Point mutations in a nanobody against an Actinomycetes carrier domain-containing protein

The target was a carrier domain-containing protein from Actinomycetes, possibly just one domain of it: MTAPEAQVDTELRPRVVEAMTEVIARLSERDGPVTEDMDMADELGLSSSLGLELLLEVEERLGVQIDVENMRTDELRTVGQLATFIASHCRPW

The starting binder was this nanobody (VHH), numbered sequentially along the chain: EVQLVESGGGLVQPGGSLTLSCAASGFTISDFVLAWYRQAPGKKRELVAYITSSGSPNYMKSVKGRFTISRDNAKNSVYLQMNSLRAEDTAVYYCAAFELGGLLFYWGQGTLVTVSS

Structure prediction before any mutation:
């Protein structure tokens, strides 16, 4: 038996990354690629409003509810870190 | 010390109204998205409404038309006016402040709203 919170859904994670990169590109109005190792604040310049909109749009696109109350800010700086969190801390809508 | 303190909860009859307040201390809310979440017994915490740093409000479908979120940056506070309350609105309501730039997500302690005859 695997613990649910320790397990990243490996089929979901690529879909999360795709959704995140598409939403970030639109919301940030930047030219150029969005990659998993980019820092959302320092490199992508995401504001607090855009960050919340990102989470909500990912939820809607993927039909999932993200467990935001378990988010830890010191662990989630890059696109990839947030994608891993989402793929392990959500459930179908 | 960073704090968000909710107030204004209580017992109200269906169809009634309540105003929730949330006062922030230890930081300035100006650059934050402010939100109200709620958690009913046995359920996960769910988003109710949020208001952007520029003052644009947004609501989840279940409360749109009945609830109004507002912010007062001068008083470092956010409010939730709840009208036409229903039994299913019964929950602990939490104030939250979010800033993705620093990956900050602050929570209040919650205020209980009970809608019951």
């Amino acid at each position: 038996m695997t613990a649910p919170e320790a397990q990243v859904d490996t089929e979901l994670r690529p879909r999360v990354v795709e959704a995140m990169t598409e939403v970030i590109a639109r919301l940030s109005e930047r030219d150029g690629p969005v990659t998993e190792d980019m820092d959302m604040a320092d490199e992508l310049g995401l504001s607090s409003s855009l960050g919340l909109e990102l989470l909500l749009e990912v939820e809607e696109r993927l039909g999932v509810q993200i467990d935001v109350e378990n988010m830890r800010t010191d662990e989630l700086r890059t696109v990839g870190q947030l994608a891993t969190f989402i793929a392990s801390h959500c459930r179908p809508w | 010390e960073v704090q968000l303190v909710e107030s204004g909860g209580g017992l109200v009859q269906p169809g009634g109204s309540l105003t929730l307040s949330c006062a922030a201390s230890g930081f300035t809310i100006s650059d934050f998205v402010l939100a109200w979440y709620r958690q009913a017994p046995g359920k996960k915490r769910e988003l109710v409404a949020y208001i952007t740093s520029s003052g644009s409000p947004n609501y989840m479908k279940s409360v749109k038309g009945r609830f109004t979120i507002s912010r007062d940056n001068a008083k470092n506070s956010v409010y939730l006016q709840m009208n036409s309350l229903r039994a299913e609105d019964t929950a602990v309501y939490y104030c939250a402040a979010f800033e993705l730039g620093g990956l900050l997500f602050y929570w209040g302690q919650g205020t209980l709203v009970t809608v019951s005859s």

Every structure and outcome below came from computation, and no affinity was measured.

1. Y50R, in the binder's CDR2, moved predicted binding downward. The mutation traded an aromatic ring for a long, positively charged side chain. Neither the starting design nor this variant could be placed reliably on the target, so there were no contacts to explain the difference. The starting sequence remained the best design so far.

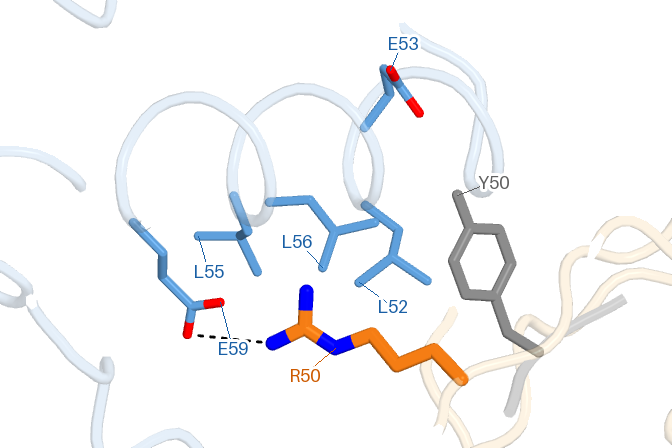
Y50R with target L52, E53, L55, L56 and E59; in all close-ups the old side chain is gray, the new one orange and the target's residues blue. In every panel, a dashed line is a polar contact in that particular model; only those that persist from model to model count as bonds in the text.

2. With L103F, in CDR3, the modelled association with the target improved. The binder now settled into a defined position, with its F103 against target M40, G51, L55, M71 and L82. That patch is largely hydrophobic, and a broad, rigid ring probably filled it better than leucine could. This variant became the best design so far.

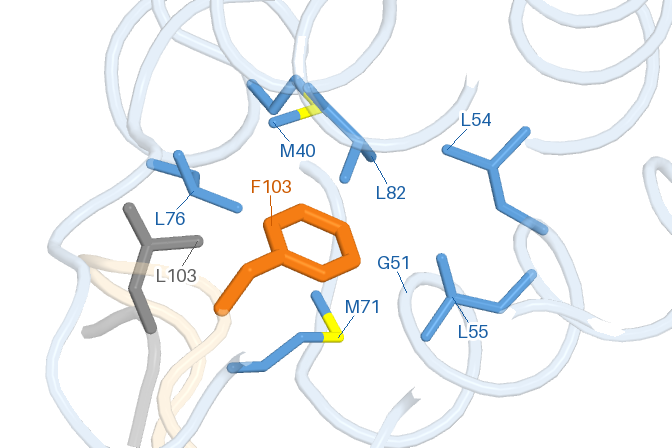
L103F with target M40, G51, L54, L55, M71, L76 and L82.

3. L104S, at the next CDR3 position, was predicted to be a setback. The leucine had rested on target loop residues R72 and T73, whereas serine only grazed target M71. Binder K44 picked up target W93, but binder Y37 lost target V68, binder F103 lost target G51, and the backbone of binder G101 lost its hydrogen bond to target R77. In this background, the small polar side chain apparently gave up more than it recovered, and the mutation was dropped.

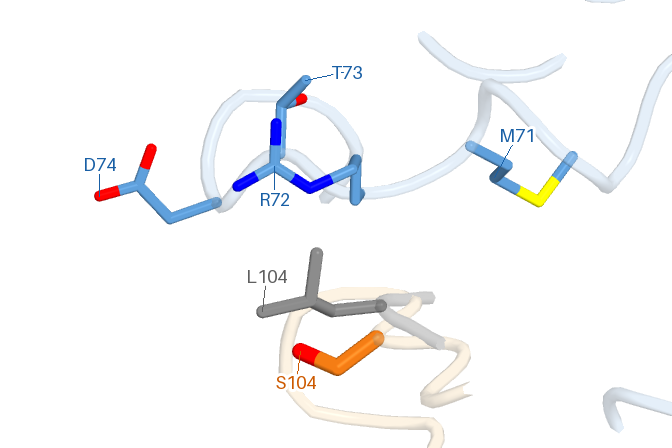
L104S with target M71, R72, T73 and D74.

4. What F98Q did, basically, was cut predicted binding sharply. In the best design so far, this CDR3 phenylalanine lay against target S48 and G51. Such small residues leave room on a helix for a flat ring to approach closely, and a flexible, polar glutamine was presumably a poor substitute. The variant had no dependable binding geometry, and F98 stayed.

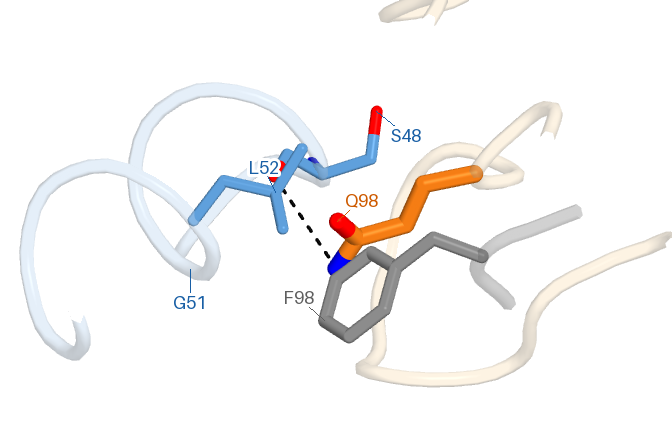
F98Q with target S48, G51 and L52.

5. Once F105A was introduced in CDR3, the computed interaction weakened greatly. The phenylalanine had touched target L55 and M71, both of which also met binder F103. With only a methyl group left there, the model could no longer settle on a placement. The two rings probably covered one continuous hydrophobic surface, which alanine was too short to reach. F105 was kept.

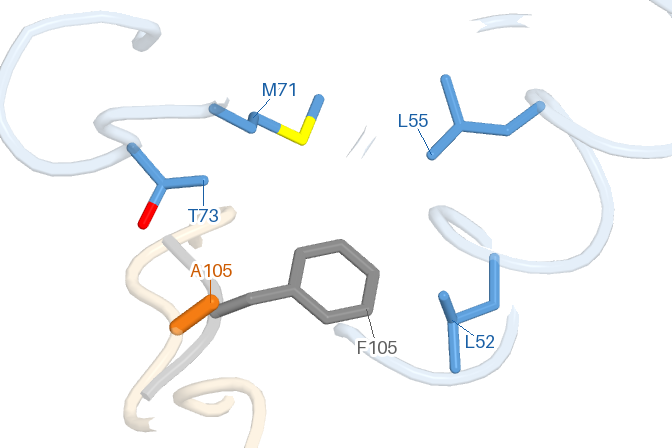
F105A with target L52, L55, M71 and T73.

6. For F98S, the direction of predicted binding was downward. The ring that had covered target S48 and G51 gave way to a small hydroxyl side chain, and the arrangement of the complex became uncertain. Serine and glutamine differ in length and both fell short, which suggested that losing the ring was the common problem. The best design so far still carried only L103F.

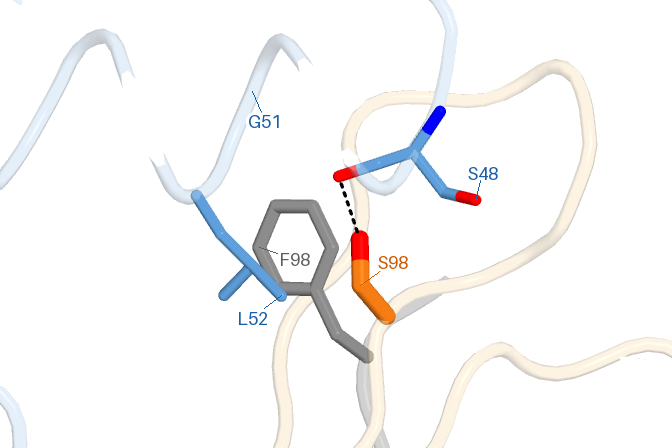
F98S with target S48, G51 and L52.

7. With L100Q, in CDR3, the modelled association deteriorated. Leucine had nestled among target A41, L46, S47 and S48, but glutamine found no consistent partner, and the binder shifted. Binder Y37 moved from target V68 to L52, binder Q39 hydrogen-bonded to target Q65, and binder K44 left target R91 for a salt bridge with target E60. Binder V33 also came off target S49. The new polar contacts apparently could not make up for a lost hydrophobic anchor, and L100 stayed.

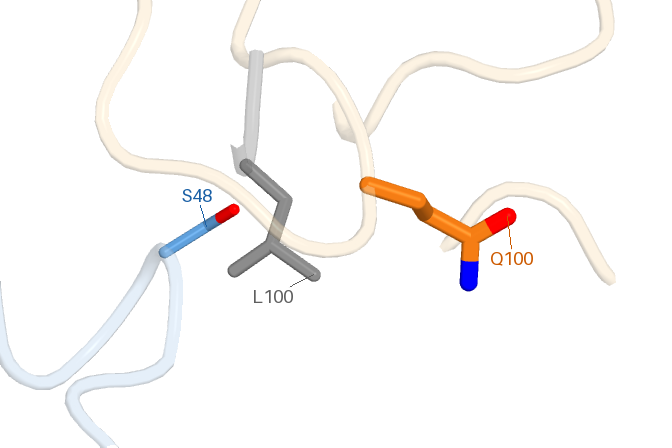
L100Q with target S48, the old binder laid onto the new pose.

8. E99R, also in CDR3, came out as a likely improvement in the prediction. Glutamate had made no lasting contact and arginine merely brushed target S48, so the benefit may have been indirect. Next door, binder L100 gained packing on target M40 and a backbone hydrogen bond to target S48, as though the loop had seated better. In the framework, binder K44 exchanged target R91 for W93, while binder Y37 and R45 let go of target V68 and E69, respectively. E99R joined L103F in the best design so far.

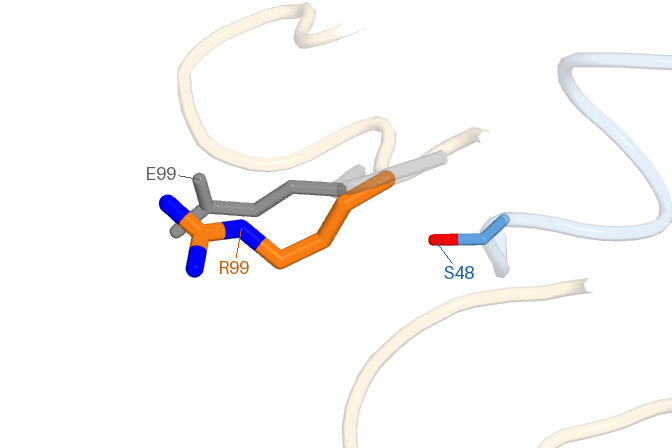
E99R with target S48.

9. What F105Y did was reduce predicted binding by a wide margin. By now the binder's F105 sat among target L52, L55 and V68, all purely hydrocarbon side chains, and adding one hydroxyl left the binder without a reliable placement. Burying a hydroxyl is costly if it has no room or no hydrogen-bond partner. Together with the alanine result, this pointed to a site that needed both bulk and a nonpolar tip. The mutation was discarded.

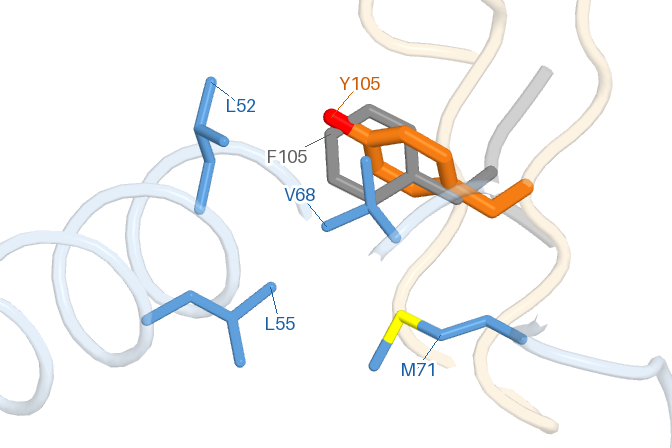
F105Y with target L52, L55, V68 and M71.

10. Once V33Q went into CDR1, the computed interaction became much weaker. Valine had fitted against target S48 and S49, while the glutamine variant yielded no trustworthy complex. Two serines might look like good partners for an amide, but hydrogen bonds need suitable distances and angles, and the longer side chain may simply not have fitted. V33 was retained.

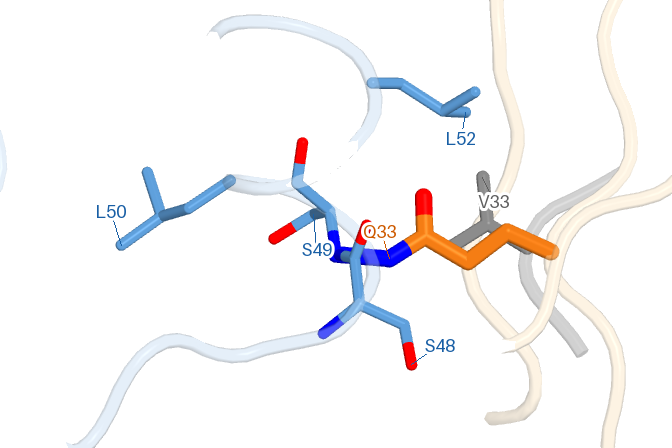
V33Q with target S48, S49, L50 and L52.

11. L104S, this time on top of L103F and E99R, sent predicted binding steeply upward. In this background the leucine had no stable contact to give up, and serine only skimmed target M71 and R72. The notable change was at binder F103, which gained packing on target T73 and a backbone-to-backbone hydrogen bond with it. Binder L100 lost target S47, binder W107 lost its packing on target V68, and binder R99 came close to the like-charged target R72.

The smaller residue plausibly let the two backbones draw together, outweighing those costs. In variant 3 the same mutation had removed a leucine that was still touching the target, which may explain the opposite result. L104S was carried forward in the best design so far.

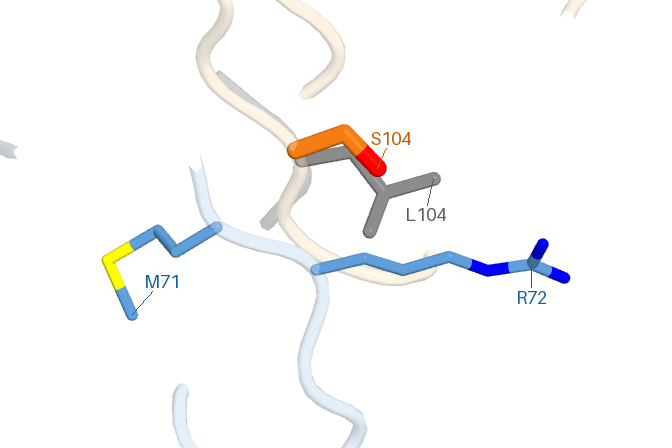
L104S with target M71 and R72.

12. With F98V, the modelled association deteriorated badly. The binder's ring had been spanning target S48, G51, L52 and L55 along a helix, and with valine no convincing binding mode emerged. Valine is nonpolar, so hydrophobic character alone was evidently insufficient. The position seemed to need the reach and flat face of phenylalanine, which was kept.

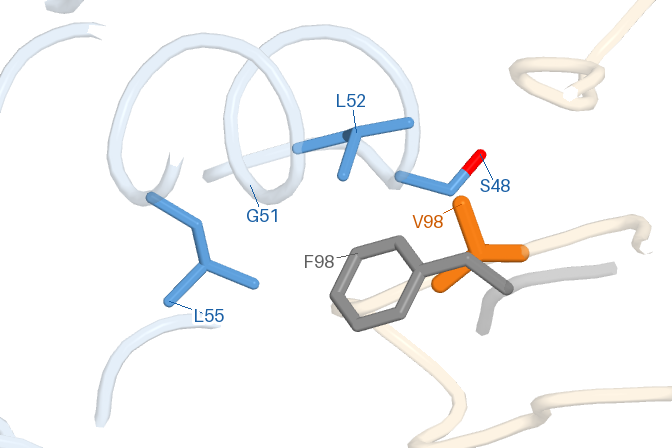
F98V with target S48, G51, L52 and L55.

13. F103I was a predicted step backward. Isoleucine still touched target M71, L76 and L82, but it lost target T73, and its backbone hydrogen bond switched from that residue to target L76. Binder G101 gained a backbone hydrogen bond to target R77, binder F105 gained target M71, and binder R99 moved away from target R72. Meanwhile, binder Y106 lost target N70, and binder W107 traded its hydrogen bond to target V68 for packing. The branched side chain seemed to align CDR3 less favorably along the target loop, and F103 stayed.

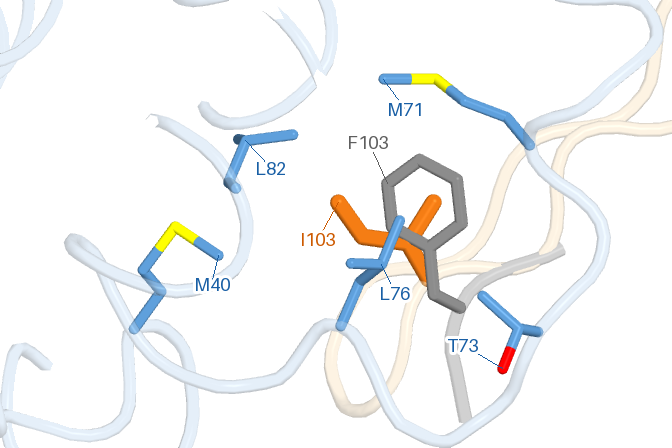
F103I with target M40, M71, T73, L76 and L82.

14. The basic effect of L100T was a large drop in expected binding. Threonine kept the packing on target M40, A41 and L46 and the backbone hydrogen bond to target S48. It stopped packing on that serine but added hydrogen bonds to the backbone of target S47 and S48. Binder Y37, K44 and R45 also gained contacts with target V68, Q65 and E69, respectively, and binder R99 left target R72.

Further along the loop, however, binder F103 lost both its packing and its backbone bond with target T73. As with glutamine, extra polar contacts apparently could not replace leucine's nonpolar bulk, which may also have helped position the rest of CDR3. The mutation was not kept.

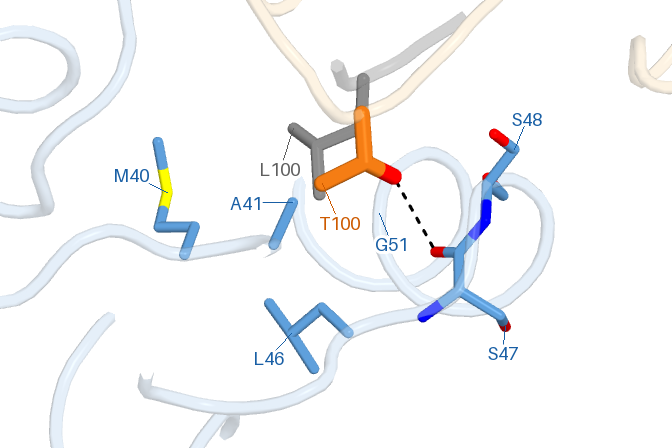
L100T with target M40, A41, L46, S47, S48 and G51.

15. Once V33I was introduced, the predicted interaction weakened drastically. Isoleucine is just one carbon larger than the valine that sat on target S48 and S49, yet the binder could no longer be positioned with confidence. A polar and a nonpolar replacement had now both fared poorly, and both were larger than valine, so tight space was the likeliest explanation. V33 remained.

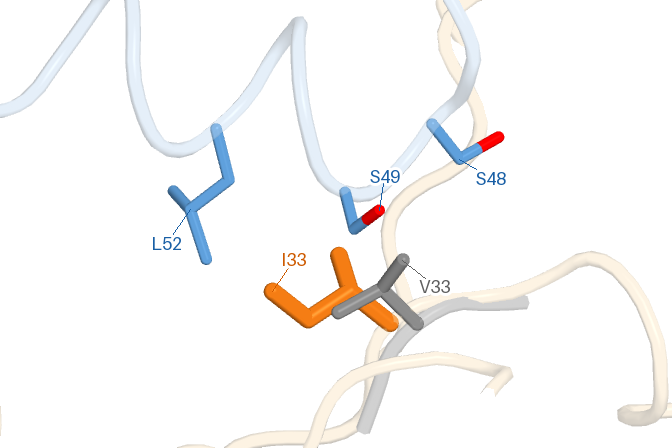
V33I with target S48, S49 and L52.

16. For F103L, a return to the starting residue, predicted binding went far downward. Leucine held on to target M71 and L76 but lost target L82 and T73, including the backbone hydrogen bond. Binder F105 also lost its backbone pairing with target M71, and binder Y106 came off target N70. Binder R45 gained a salt bridge to target E69, binder W107 packed on target V68, and binder R99 parted from target R72, but these did not compensate. The ring appeared to hold this whole stretch of CDR3 against the target loop, and it was retained.

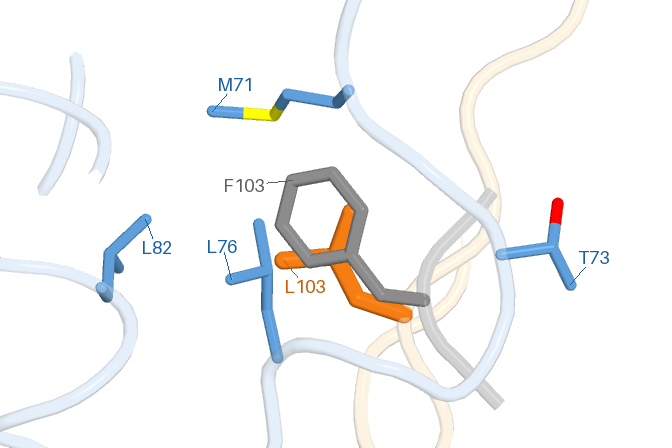
F103L with target M71, T73, L76 and L82.

17. With F98S, now in the background containing E99R and L104S as well, the modelled association deteriorated severely. The ring covering target S48, G51, L52 and L55 was gone, and no well-defined complex remained. The penalty was larger than in variant 6, perhaps because phenylalanine had come to cover more of the helix. The best design so far was unchanged.

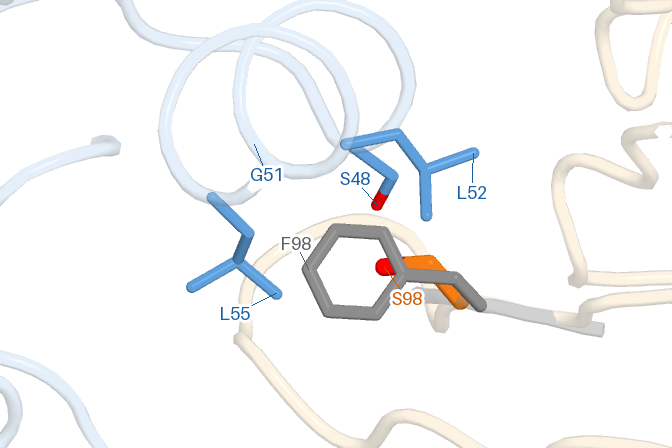
F98S with target S48, G51, L52 and L55.

The best design overall carried E99R, L103F and L104S, had a confidently modelled interface, and was predicted to bind far better than the start: EVQLVESGGGLVQPGGSLTLSCAASGFTISDFVLAWYRQAPGKKRELVAYITSSGSPNYMKSVKGRFTISRDNAKNSVYLQMNSLRAEDTAVYYCAAFRLGGFSFYWGQGTLVTVSS

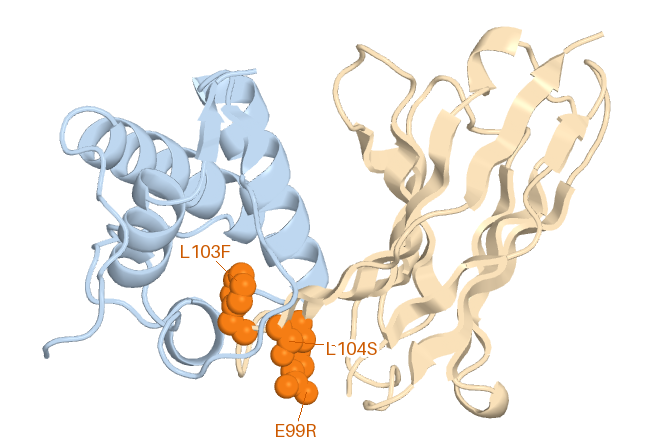
The whole final complex, with the target pale blue, the binder pale orange and the side chains that differ from the start as orange spheres.

Against this target, the predictions favored a CDR3 that laid large hydrophobic side chains across the helices and adjoining loops. Binder F98 covered target S48, G51, L52 and L55, and binder L100 sat among target M40, A41, L46 and S48. Binder F103 met target M71, T73, L76 and L82, while binder F105 met target L52, L55 and V68. Backbone hydrogen bonds accompanied this packing, from binder L100, F103 and F105 to target S48, T73 and M71, respectively.

Around that core, the predictions preferred a compact valine at binder position 33, arginine over glutamate at 99, and serine at 104, though the serine helped only once R99 was present. Tyrosine did better than arginine at binder position 50, and in the final model it packed on target L52 and E53 and hydrogen-bonded to the latter. Binder K44, R45, L47, Y106 and W107 completed the interface, including a salt bridge from R45 to target E59, but they were never mutated, so their importance was untested.

The changes the predictions disfavored were replacing a core phenylalanine with a smaller or aliphatic residue, putting polar groups at binder positions 98, 100 or 105, and enlarging position 33. New hydrogen bonds or salt bridges did not rescue variants that disturbed the hydrophobic core or its backbone pairing with the target loop.